The starting design is a 71-residue helical minibinder set against an SCP2 domain-containing protein from a Planctomycetota bacterium. Every structure and binding change described here comes from computation, not experiment.

Target: MSEELKEIFDNMKKRYRQGIIEKKTTYYFSLGDDADHKWTVTLSPKTCTVKKGKNENADCVLKTSPNLFKRMVYGKFRPGPIDFVMGKVKSNDPEKLKQLSKAFTLPN

Starting design: GEEEKYEVTEEEAKEVVEYLRKKGLSEEDMKKRMRKELLEFFEFAGGSAAEAEAVNVFAQIVRYLEREERQ

Predicted starting complex, target first:
Amino acid sequence: MSEELKEIFDNMKKRYRQGIIEKKTTYYFSLGDDADHKWTVTLSPKTCTVKKGKNENADCVLKTSPNLFKRMVYGKFRPGPIDFVMGKVKSNDPEKLKQLSKAFTLPN
Amino acid sequence: GEEEKYEVTEEEAKEVVEYLRKKGLSEEDMKKRMRKELLEFFEFAGGSAAEAEAVNVFAQIVRYLEREERQ
């Protein structure tokens, strides 16, 4: 699992679409309890920076399982209200998550 | 699309209730948490009728919960 996540995050720079994000925004992905599954992504109008590890000062946090995150990245899952109530997906700003998804081309 | 009402299945309602009970929440705290999470979701998911949508989903789950407790 950690290697699959690393591949997803390492490839984010290639998939980044410039000009979608208008100001610097930092996203923290907490994908389960494993410290190896925590990633921070900083987006600006021209750049995408990916760093392993948590960020307590991120603008947007996504908490979900590694498997559910993979399914979202590959377009196989879209969170609904029940998923939030059950704690399967948690975020302080789902609007910023929606903006994030527009800023990357899909894998494959 | 056209306006769609989210429909909660019996299985979904059962899963939510079981999940919240495993957290050790009282029935009142279960309802409070459900209402908070649903409103937050619909507010950020872009609906102009977020409160009405949240109440609709909440009511469906509570209806299941109340039936279960009578058994």
């Amino acid at each position: 699992m950690s290697e699959e996540l690393k591949e997803i995050f390492d490839n984010m720079k290639k998939r980044y679409r410039q000009g979608i994000i208008e100001k610097k925004t930092t996203y923290y992905f907490s994908l389960g309890d494993d410290a190896d599954h925590k990633w921070t992504v900083t987006l600006s109008p021209k750049t995408c920076t990916v760093k392993k590890g948590k960020n307590e000062n991120a603008d947007c946090v996504l908490k979900t399982s590694p498997n559910l995150f993979k399914r979202m990245v590959y377009g196989k899952f879209r969170p609904g209200p029940i998923d939030f109530v059950m704690g399967k997906v948690k975020s302080n700003d789902p609007e910023k998550l929606k903006q994030l998804s527009k800023a990357f081309t899909l894998p494959n | 699309g056209e306006e769609e009402k989210y429909e909660v299945t019996e299985e979904e309602a059962k899963e939510v209730v079981e999940y919240l009970r495993k957290k050790g929440l009282s029935e009142e705290d279960m309802k409070k948490r459900m209402r908070k999470e649903l409103l937050e979701f619909f507010e950020f998911a872009g609906g102009s009728a977020a409160e009405a949508e949240a109440v609709n989903v909440f009511a469906q789950i509570v209806r299941y919960l109340e039936r279960e407790e009578r058994q």

The binder's first helix and the loop before it cover the target's Pro81, Ile82 and Met86. Its second helix runs across Gly80, Pro81, Phe84, Val85 and Pro94. Below, residues numbered up to 71 are the binder's, and higher numbers are the target's.

Met34, in the second helix, only grazes the target's Val85. What does Met34Leu do?

Prediction: Binding is essentially unchanged, so the starting design remains the running best. Leucine settles against Val85, but trading one hydrophobic side chain for another seems to matter little here.

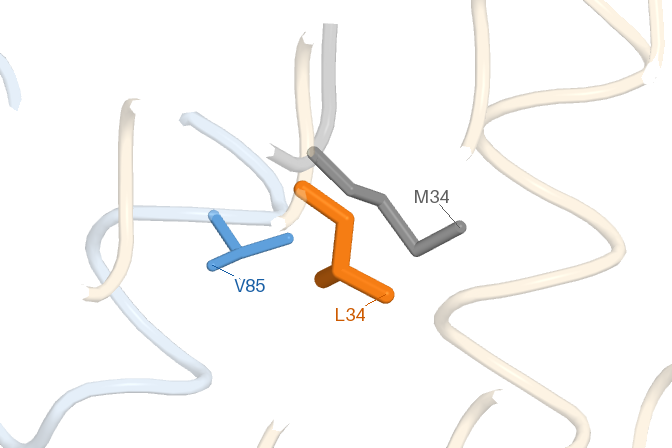
Met34Leu beside Val85, with the old side chain gray, the new one orange and target residues blue. The close-ups each come from a single predicted structure, whose polar contacts are dashed; the text follows the consensus of the predictions, so the two can differ.

In the same helix, Glu37 rests on Val85 and Phe44 on Pro94. How does a design with Glu37Lys and Phe44Tyr compare?

Prediction: Binding is greatly improved, and this becomes the running best. Lys37 reaches Phe84 as well as Val85, while Tyr44 lies against Pro79, Phe84, Pro94, Leu97 and Lys98. Broader burial of nonpolar surface probably helps, though neither substitution can be credited separately.

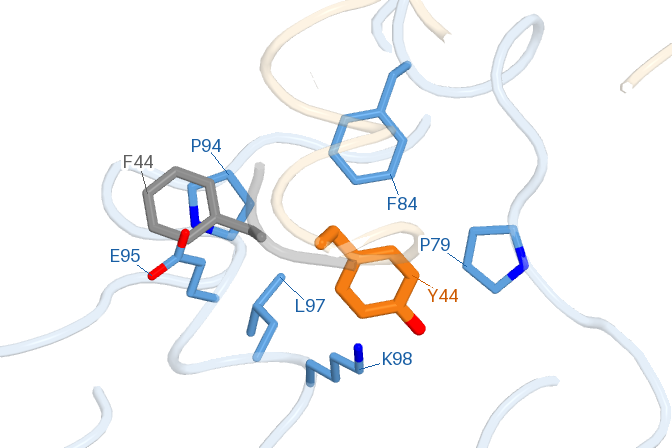
Phe44Tyr among Pro79, Phe84, Pro94, Glu95, Leu97 and Lys98, with the old binder laid onto the new pose.

Glu43 lightly brushes the target's Pro94 and Glu95. What follows from Glu43Leu?

Prediction: The substitution is expected to enhance affinity and joins the running best. Leucine packs against Glu95, plausibly adding nonpolar contact while removing a negative charge from beside another.

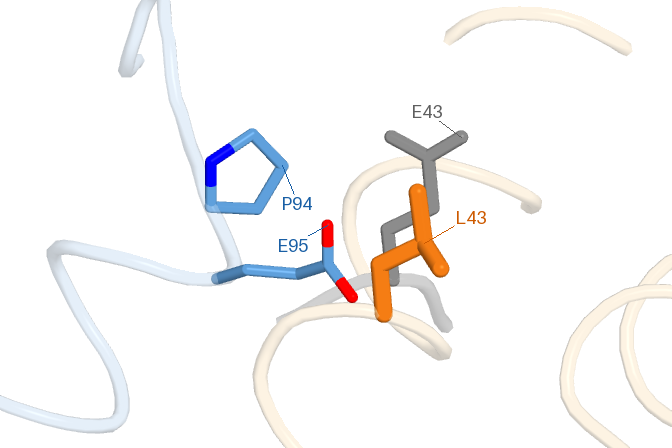
Glu43Leu beside Pro94 and Glu95.

The ring of Phe41 sits against Pro79, Gly80, Pro81 and Phe84. What is the effect of Phe41Leu?

Prediction: Binding is sharply reduced, and Phe41 stays. The binder can no longer be placed with confidence, which suggests that this surface needs a broad, flat ring and that hydrophobicity alone is insufficient.

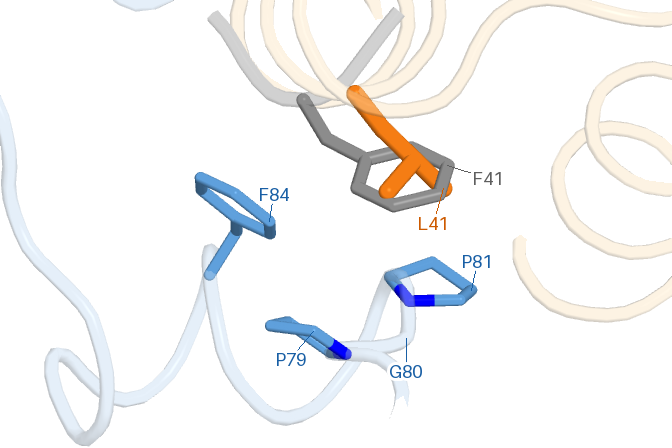
Phe41Leu with Pro79, Gly80, Pro81 and Phe84.

Leu43 leans on the target's acidic Glu95. How does Leu43Arg fare?

Prediction: It is predicted to impair binding severely and is dropped. Arginine touches Pro94 and forms no salt bridge with Glu95. Nonpolar packing appears more useful here than an opposite charge.

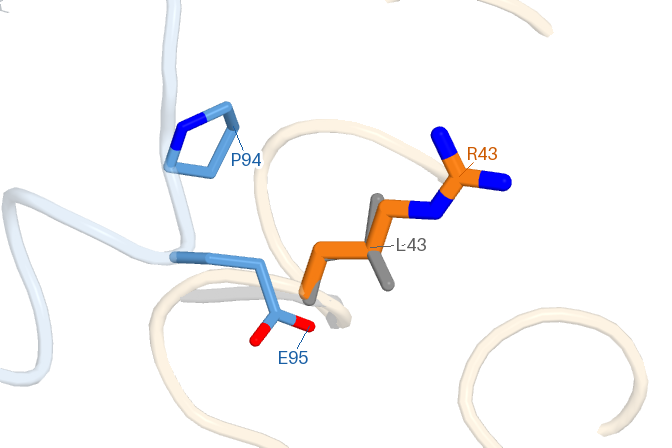
Leu43Arg near Pro94 and Glu95.

Leu20, in the first helix, skims Val85, while Tyr44 spans Pro79, Phe84, Pro94, Leu97 and Lys98. What happens with Leu20Asn and Tyr44Val?

Prediction: Binding is greatly reduced, so neither is kept. Asn20 still skims Val85, and Val44 falls short of Pro79 and Lys98. New contacts elsewhere, including a hydrogen bond from Arg33 to the Val85 backbone, do not compensate. Lost reach may be responsible, or the polar asparagine may unsettle the binder's core.

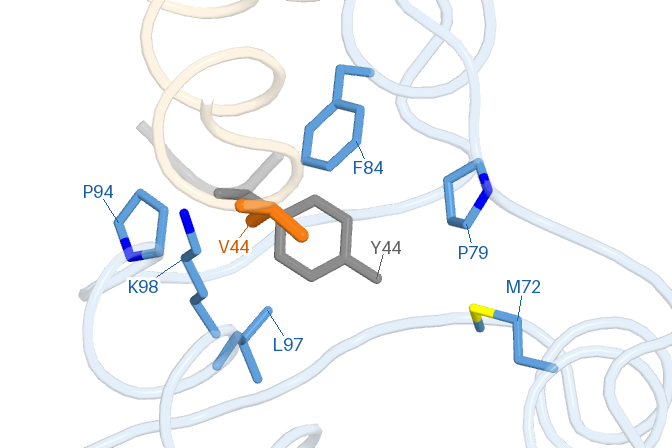
Tyr44Val among Met72, Pro79, Phe84, Pro94, Leu97 and Lys98.

Phe41 still covers Pro79, Gly80, Pro81 and Phe84. What does adding a hydroxyl through Phe41Tyr do?

Prediction: Binding is improved, and Tyr41 enters the running best. The ring holds Gly80, Pro81 and Phe84 but leaves Pro79. No new hydrogen bond to the target appears, so the contacts do not explain the gain.

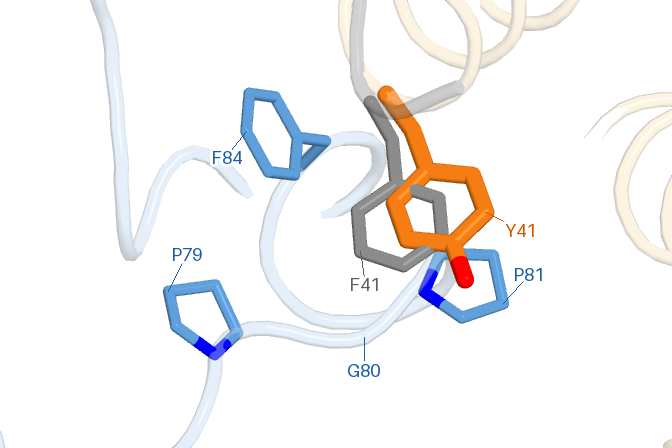
Phe41Tyr with Pro79, Gly80, Pro81 and Phe84.

Tyr19, in the first helix, both packs against the target's Met86 and hydrogen-bonds to its backbone. What comes of Tyr19Arg?

Prediction: Affinity is expected to fall, and Tyr19 is retained. Arginine preserves the hydrogen bond but loses the packing, suggesting that the ring contributes in its own right.

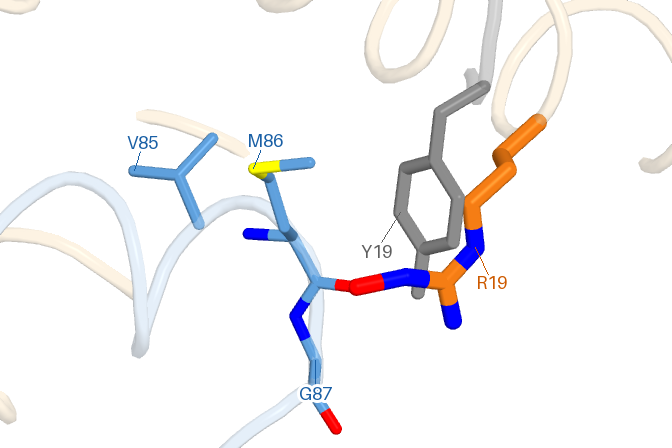
Tyr19Arg beside Val85, Met86 and Gly87.

Met34 lies just within reach of Val85, and Tyr41 rests on Gly80, Pro81 and Phe84. How do Met34Ala and Tyr41Val perform together?

Prediction: Binding is much reduced, and both are discarded. No reliable arrangement of the complex emerges. This echoes leucine at position 41, although shortening Met34 could also contribute.

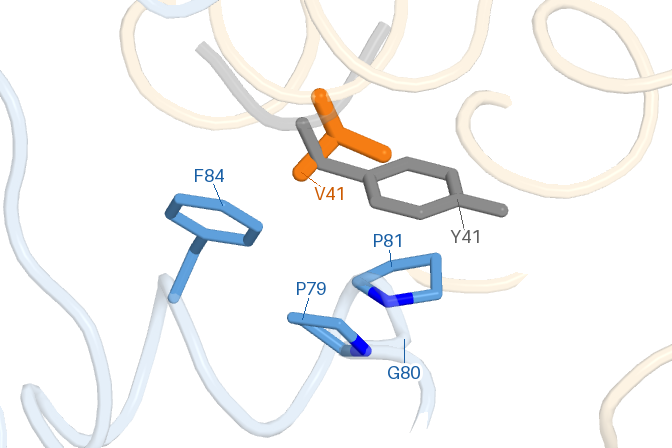
Tyr41Val with Pro79, Gly80, Pro81 and Phe84.

Leu43 now contacts Pro94 and Glu95, and Tyr44 contacts Pro79, Phe84, Pro94 and Leu97. What is expected of Leu43Ile with Tyr44His?

Prediction: The pair is expected to reduce affinity considerably and is set aside. Ile43 has no lasting hold on the target, His44 keeps only Pro94, and both Lys37 and Glu40 lose Phe84. Different branching and a smaller, more polar ring may each spoil the fit.

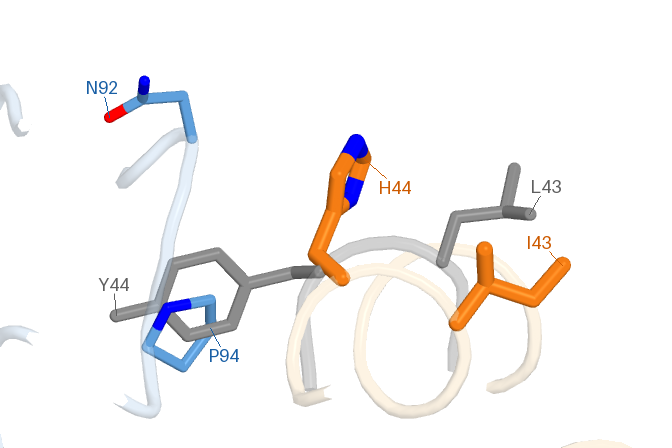
Tyr44His and Leu43Ile near Asn92 and Pro94, with the old binder laid onto the new pose.

Next to Tyr44 and its patch around Phe84 and Pro94, Ala45 grazes the target's Lys98. What do Tyr44Gln and Ala45Glu bring?

Prediction: Binding is strongly reduced, and the running best stands. The binder's position becomes uncertain. Glutamine probably covers the nonpolar patch poorly, but its effect cannot be separated from the glutamate's.

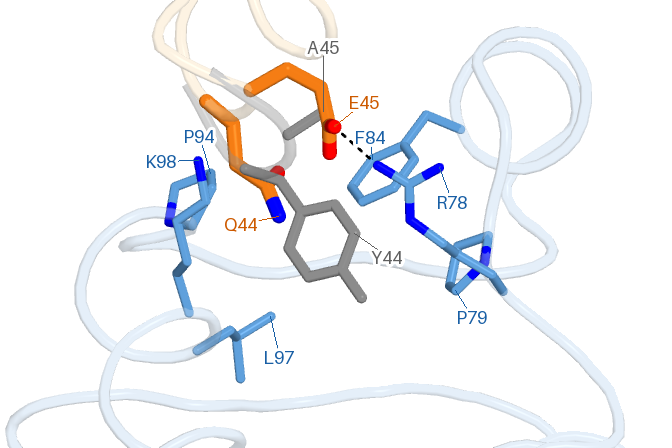
Tyr44Gln and Ala45Glu with Arg78, Pro79, Phe84, Pro94, Leu97 and Lys98.

Arg33, in the second helix, makes no consistent contact with the target. What is the result of Arg33Phe?

Prediction: Binding is about the same, and Arg33 stays. The new ring only brushes Val85, apparently too far out to bury much surface.

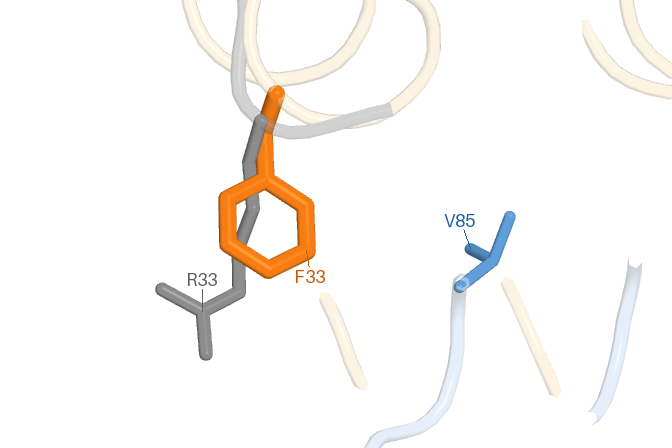
Arg33Phe near Val85.

Tyr41 lies over Gly80, Pro81 and Phe84. How does Tyr41Thr compare?

Prediction: It is predicted to impair binding greatly and is not adopted. Threonine reaches Pro81 and Phe84 but misses Gly80. A hydroxyl on a short side chain seems a poor replacement for a ring lying close over glycine.

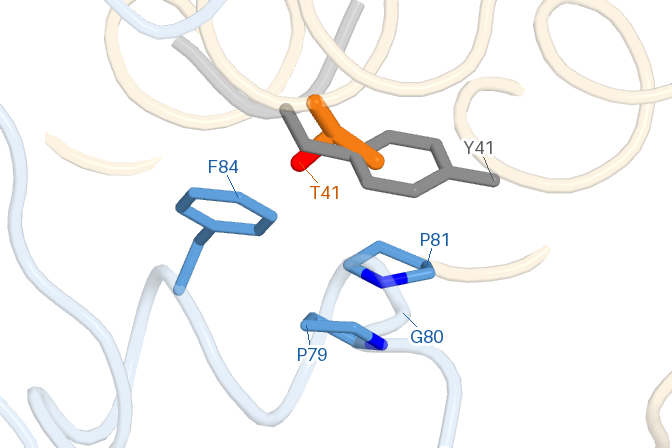
Tyr41Thr with Pro79, Gly80, Pro81 and Phe84.

Val16, in the first helix, touches Ile82 and Met86, while Lys37 touches Phe84 and Val85. What happens with Val16Phe and Lys37Trp?

Prediction: Binding is markedly reduced, and neither carries forward. Phe16 adds Val85, Trp37 loses Phe84, and the binder shifts. Glu15 gains a salt bridge to the target's Lys88, but Tyr19 loses its hydrogen bond and Glu12 approaches the like-charged Asp83. The added bulk probably displaces the helices.

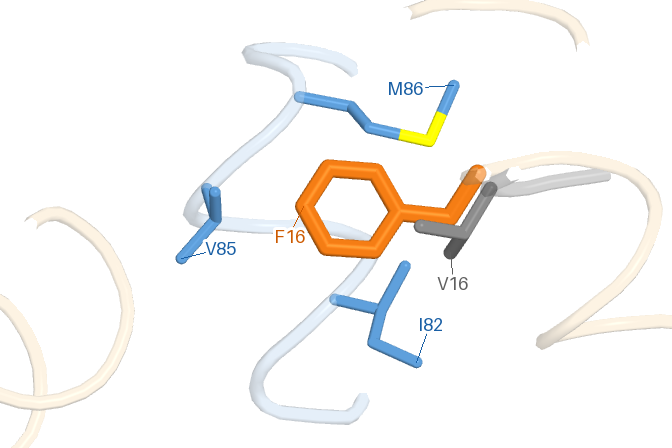
Val16Phe with Ile82, Val85 and Met86, with the old binder laid onto the new pose.

Tyr44 covers Pro79, Phe84, Pro94 and Leu97, and Ile61, in the third helix, skims Ile82. What do Tyr44Trp and Ile61Thr do?

Prediction: Binding is virtually unchanged, so the running best remains. Tryptophan keeps tyrosine's partners and adds Arg78 and Lys98, while Thr61 has no regular target contact. A larger ring appears to fit, though the two substitutions might offset each other.

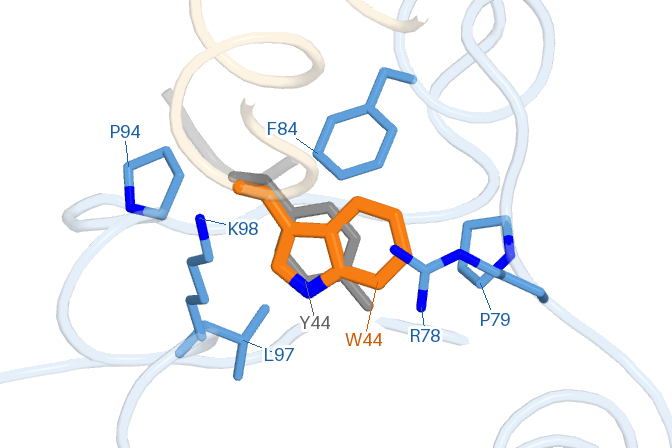
Tyr44Trp among Arg78, Pro79, Phe84, Pro94, Leu97 and Lys98.

With Tyr44 on that same patch and Ala45 at the fringe of Lys98, what follows from Tyr44Ala and Ala45Ser?

Prediction: Affinity is expected to drop steeply, and the design is left behind. Ala44 retains only Pro94, Ser45 brushes Pro94 and Glu95, and Lys37 and Glu40 lose Phe84. The missing ring is a likely cause, though serine may play a part.

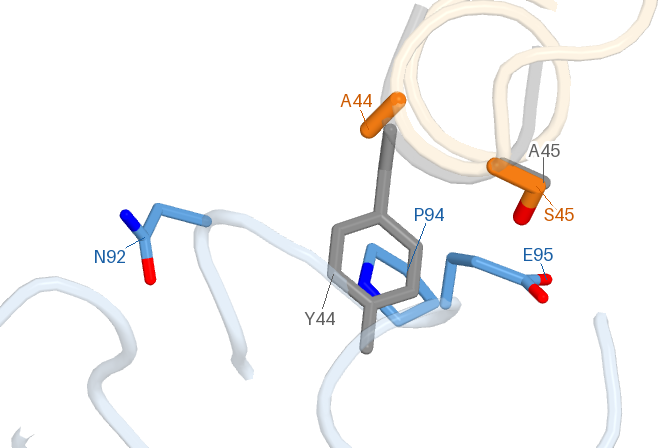
Tyr44Ala and Ala45Ser near Asn92, Pro94 and Glu95, with the old binder laid onto the new pose.

Gly46, in the loop after the second helix, makes glancing contact with Lys98. What does Gly46Ala change?

Prediction: Binding is greatly reduced, so glycine stays. Alanine touches Lys98 just as lightly, but Tyr44 loses Pro79. The turn may need a backbone shape that favors glycine in order to position the nearby ring.

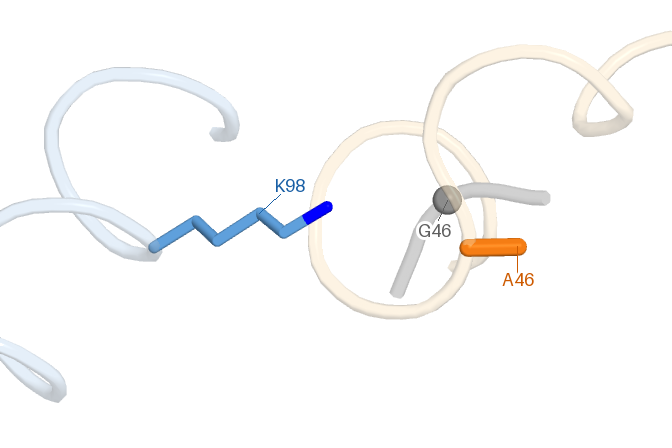
Gly46Ala beside Lys98.

Lys37 lies along Phe84 and Val85. How does Lys37Glu, which restores the starting residue, fare?

Prediction: It is predicted to impair binding substantially, and lysine is kept. Glutamate touches the same residues, so the contacts do not account for the loss. Charge or helix stability could matter.

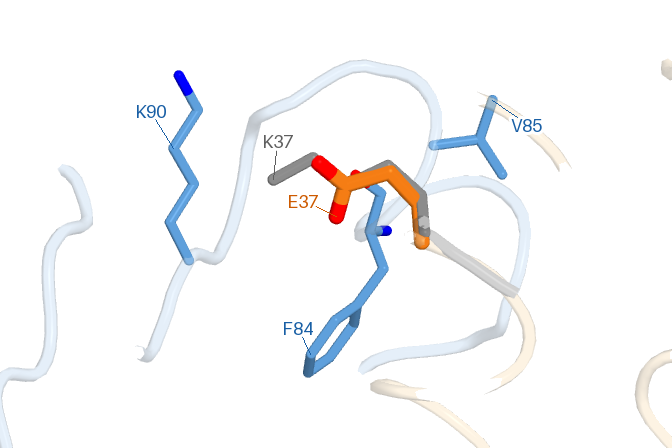
Lys37Glu with Phe84, Val85 and Lys90.

The best design overall combines Glu37Lys, Phe41Tyr, Glu43Leu and Phe44Tyr. Its interface is modelled with confidence, and its predicted binding is greatly improved over the start.

Final design: GEEEKYEVTEEEAKEVVEYLRKKGLSEEDMKKRMRKKLLEYFLYAGGSAAEAEAVNVFAQIVRYLEREERQ

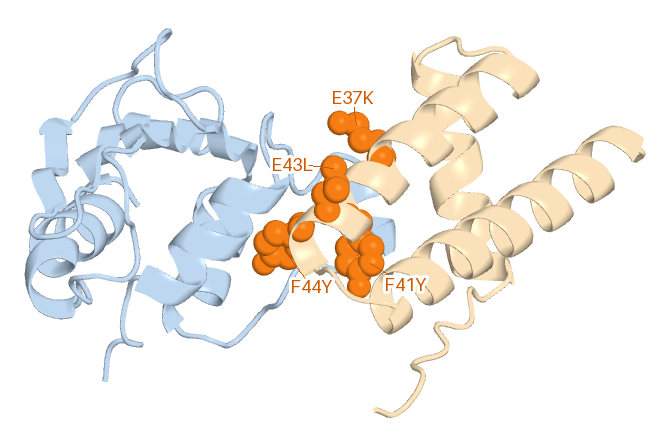
The final complex, with the target pale blue, the binder pale orange and side chains that differ from the start as orange spheres.

For this target, the predictions favor a binder that covers a largely nonpolar surface with two aromatic side chains from one helix. Position 41 needs a ring over the target's Gly80, Pro81 and Phe84, with tyrosine ahead of phenylalanine. Position 44 suits a large ring across Pro79, Phe84, Pro94 and Leu97, with tyrosine preferred so far and tryptophan apparently tolerated. Around these, the favored residues are leucine at 43 against Pro94 and Glu95, lysine at 37 along Phe84 and Val85, tyrosine at 19 for both packing and hydrogen bonding with Met86, and glycine in the turn at 46.

The predictions argue against non-aromatic residues at 41, either charge at 43, glutamate at 37, and enlarging 16 and 37 together. Smaller side chains at 44 also fare poorly, though each comes with a second substitution, and the hydrophobic replacements at the peripheral positions 33 and 34 offer no clear predicted gain.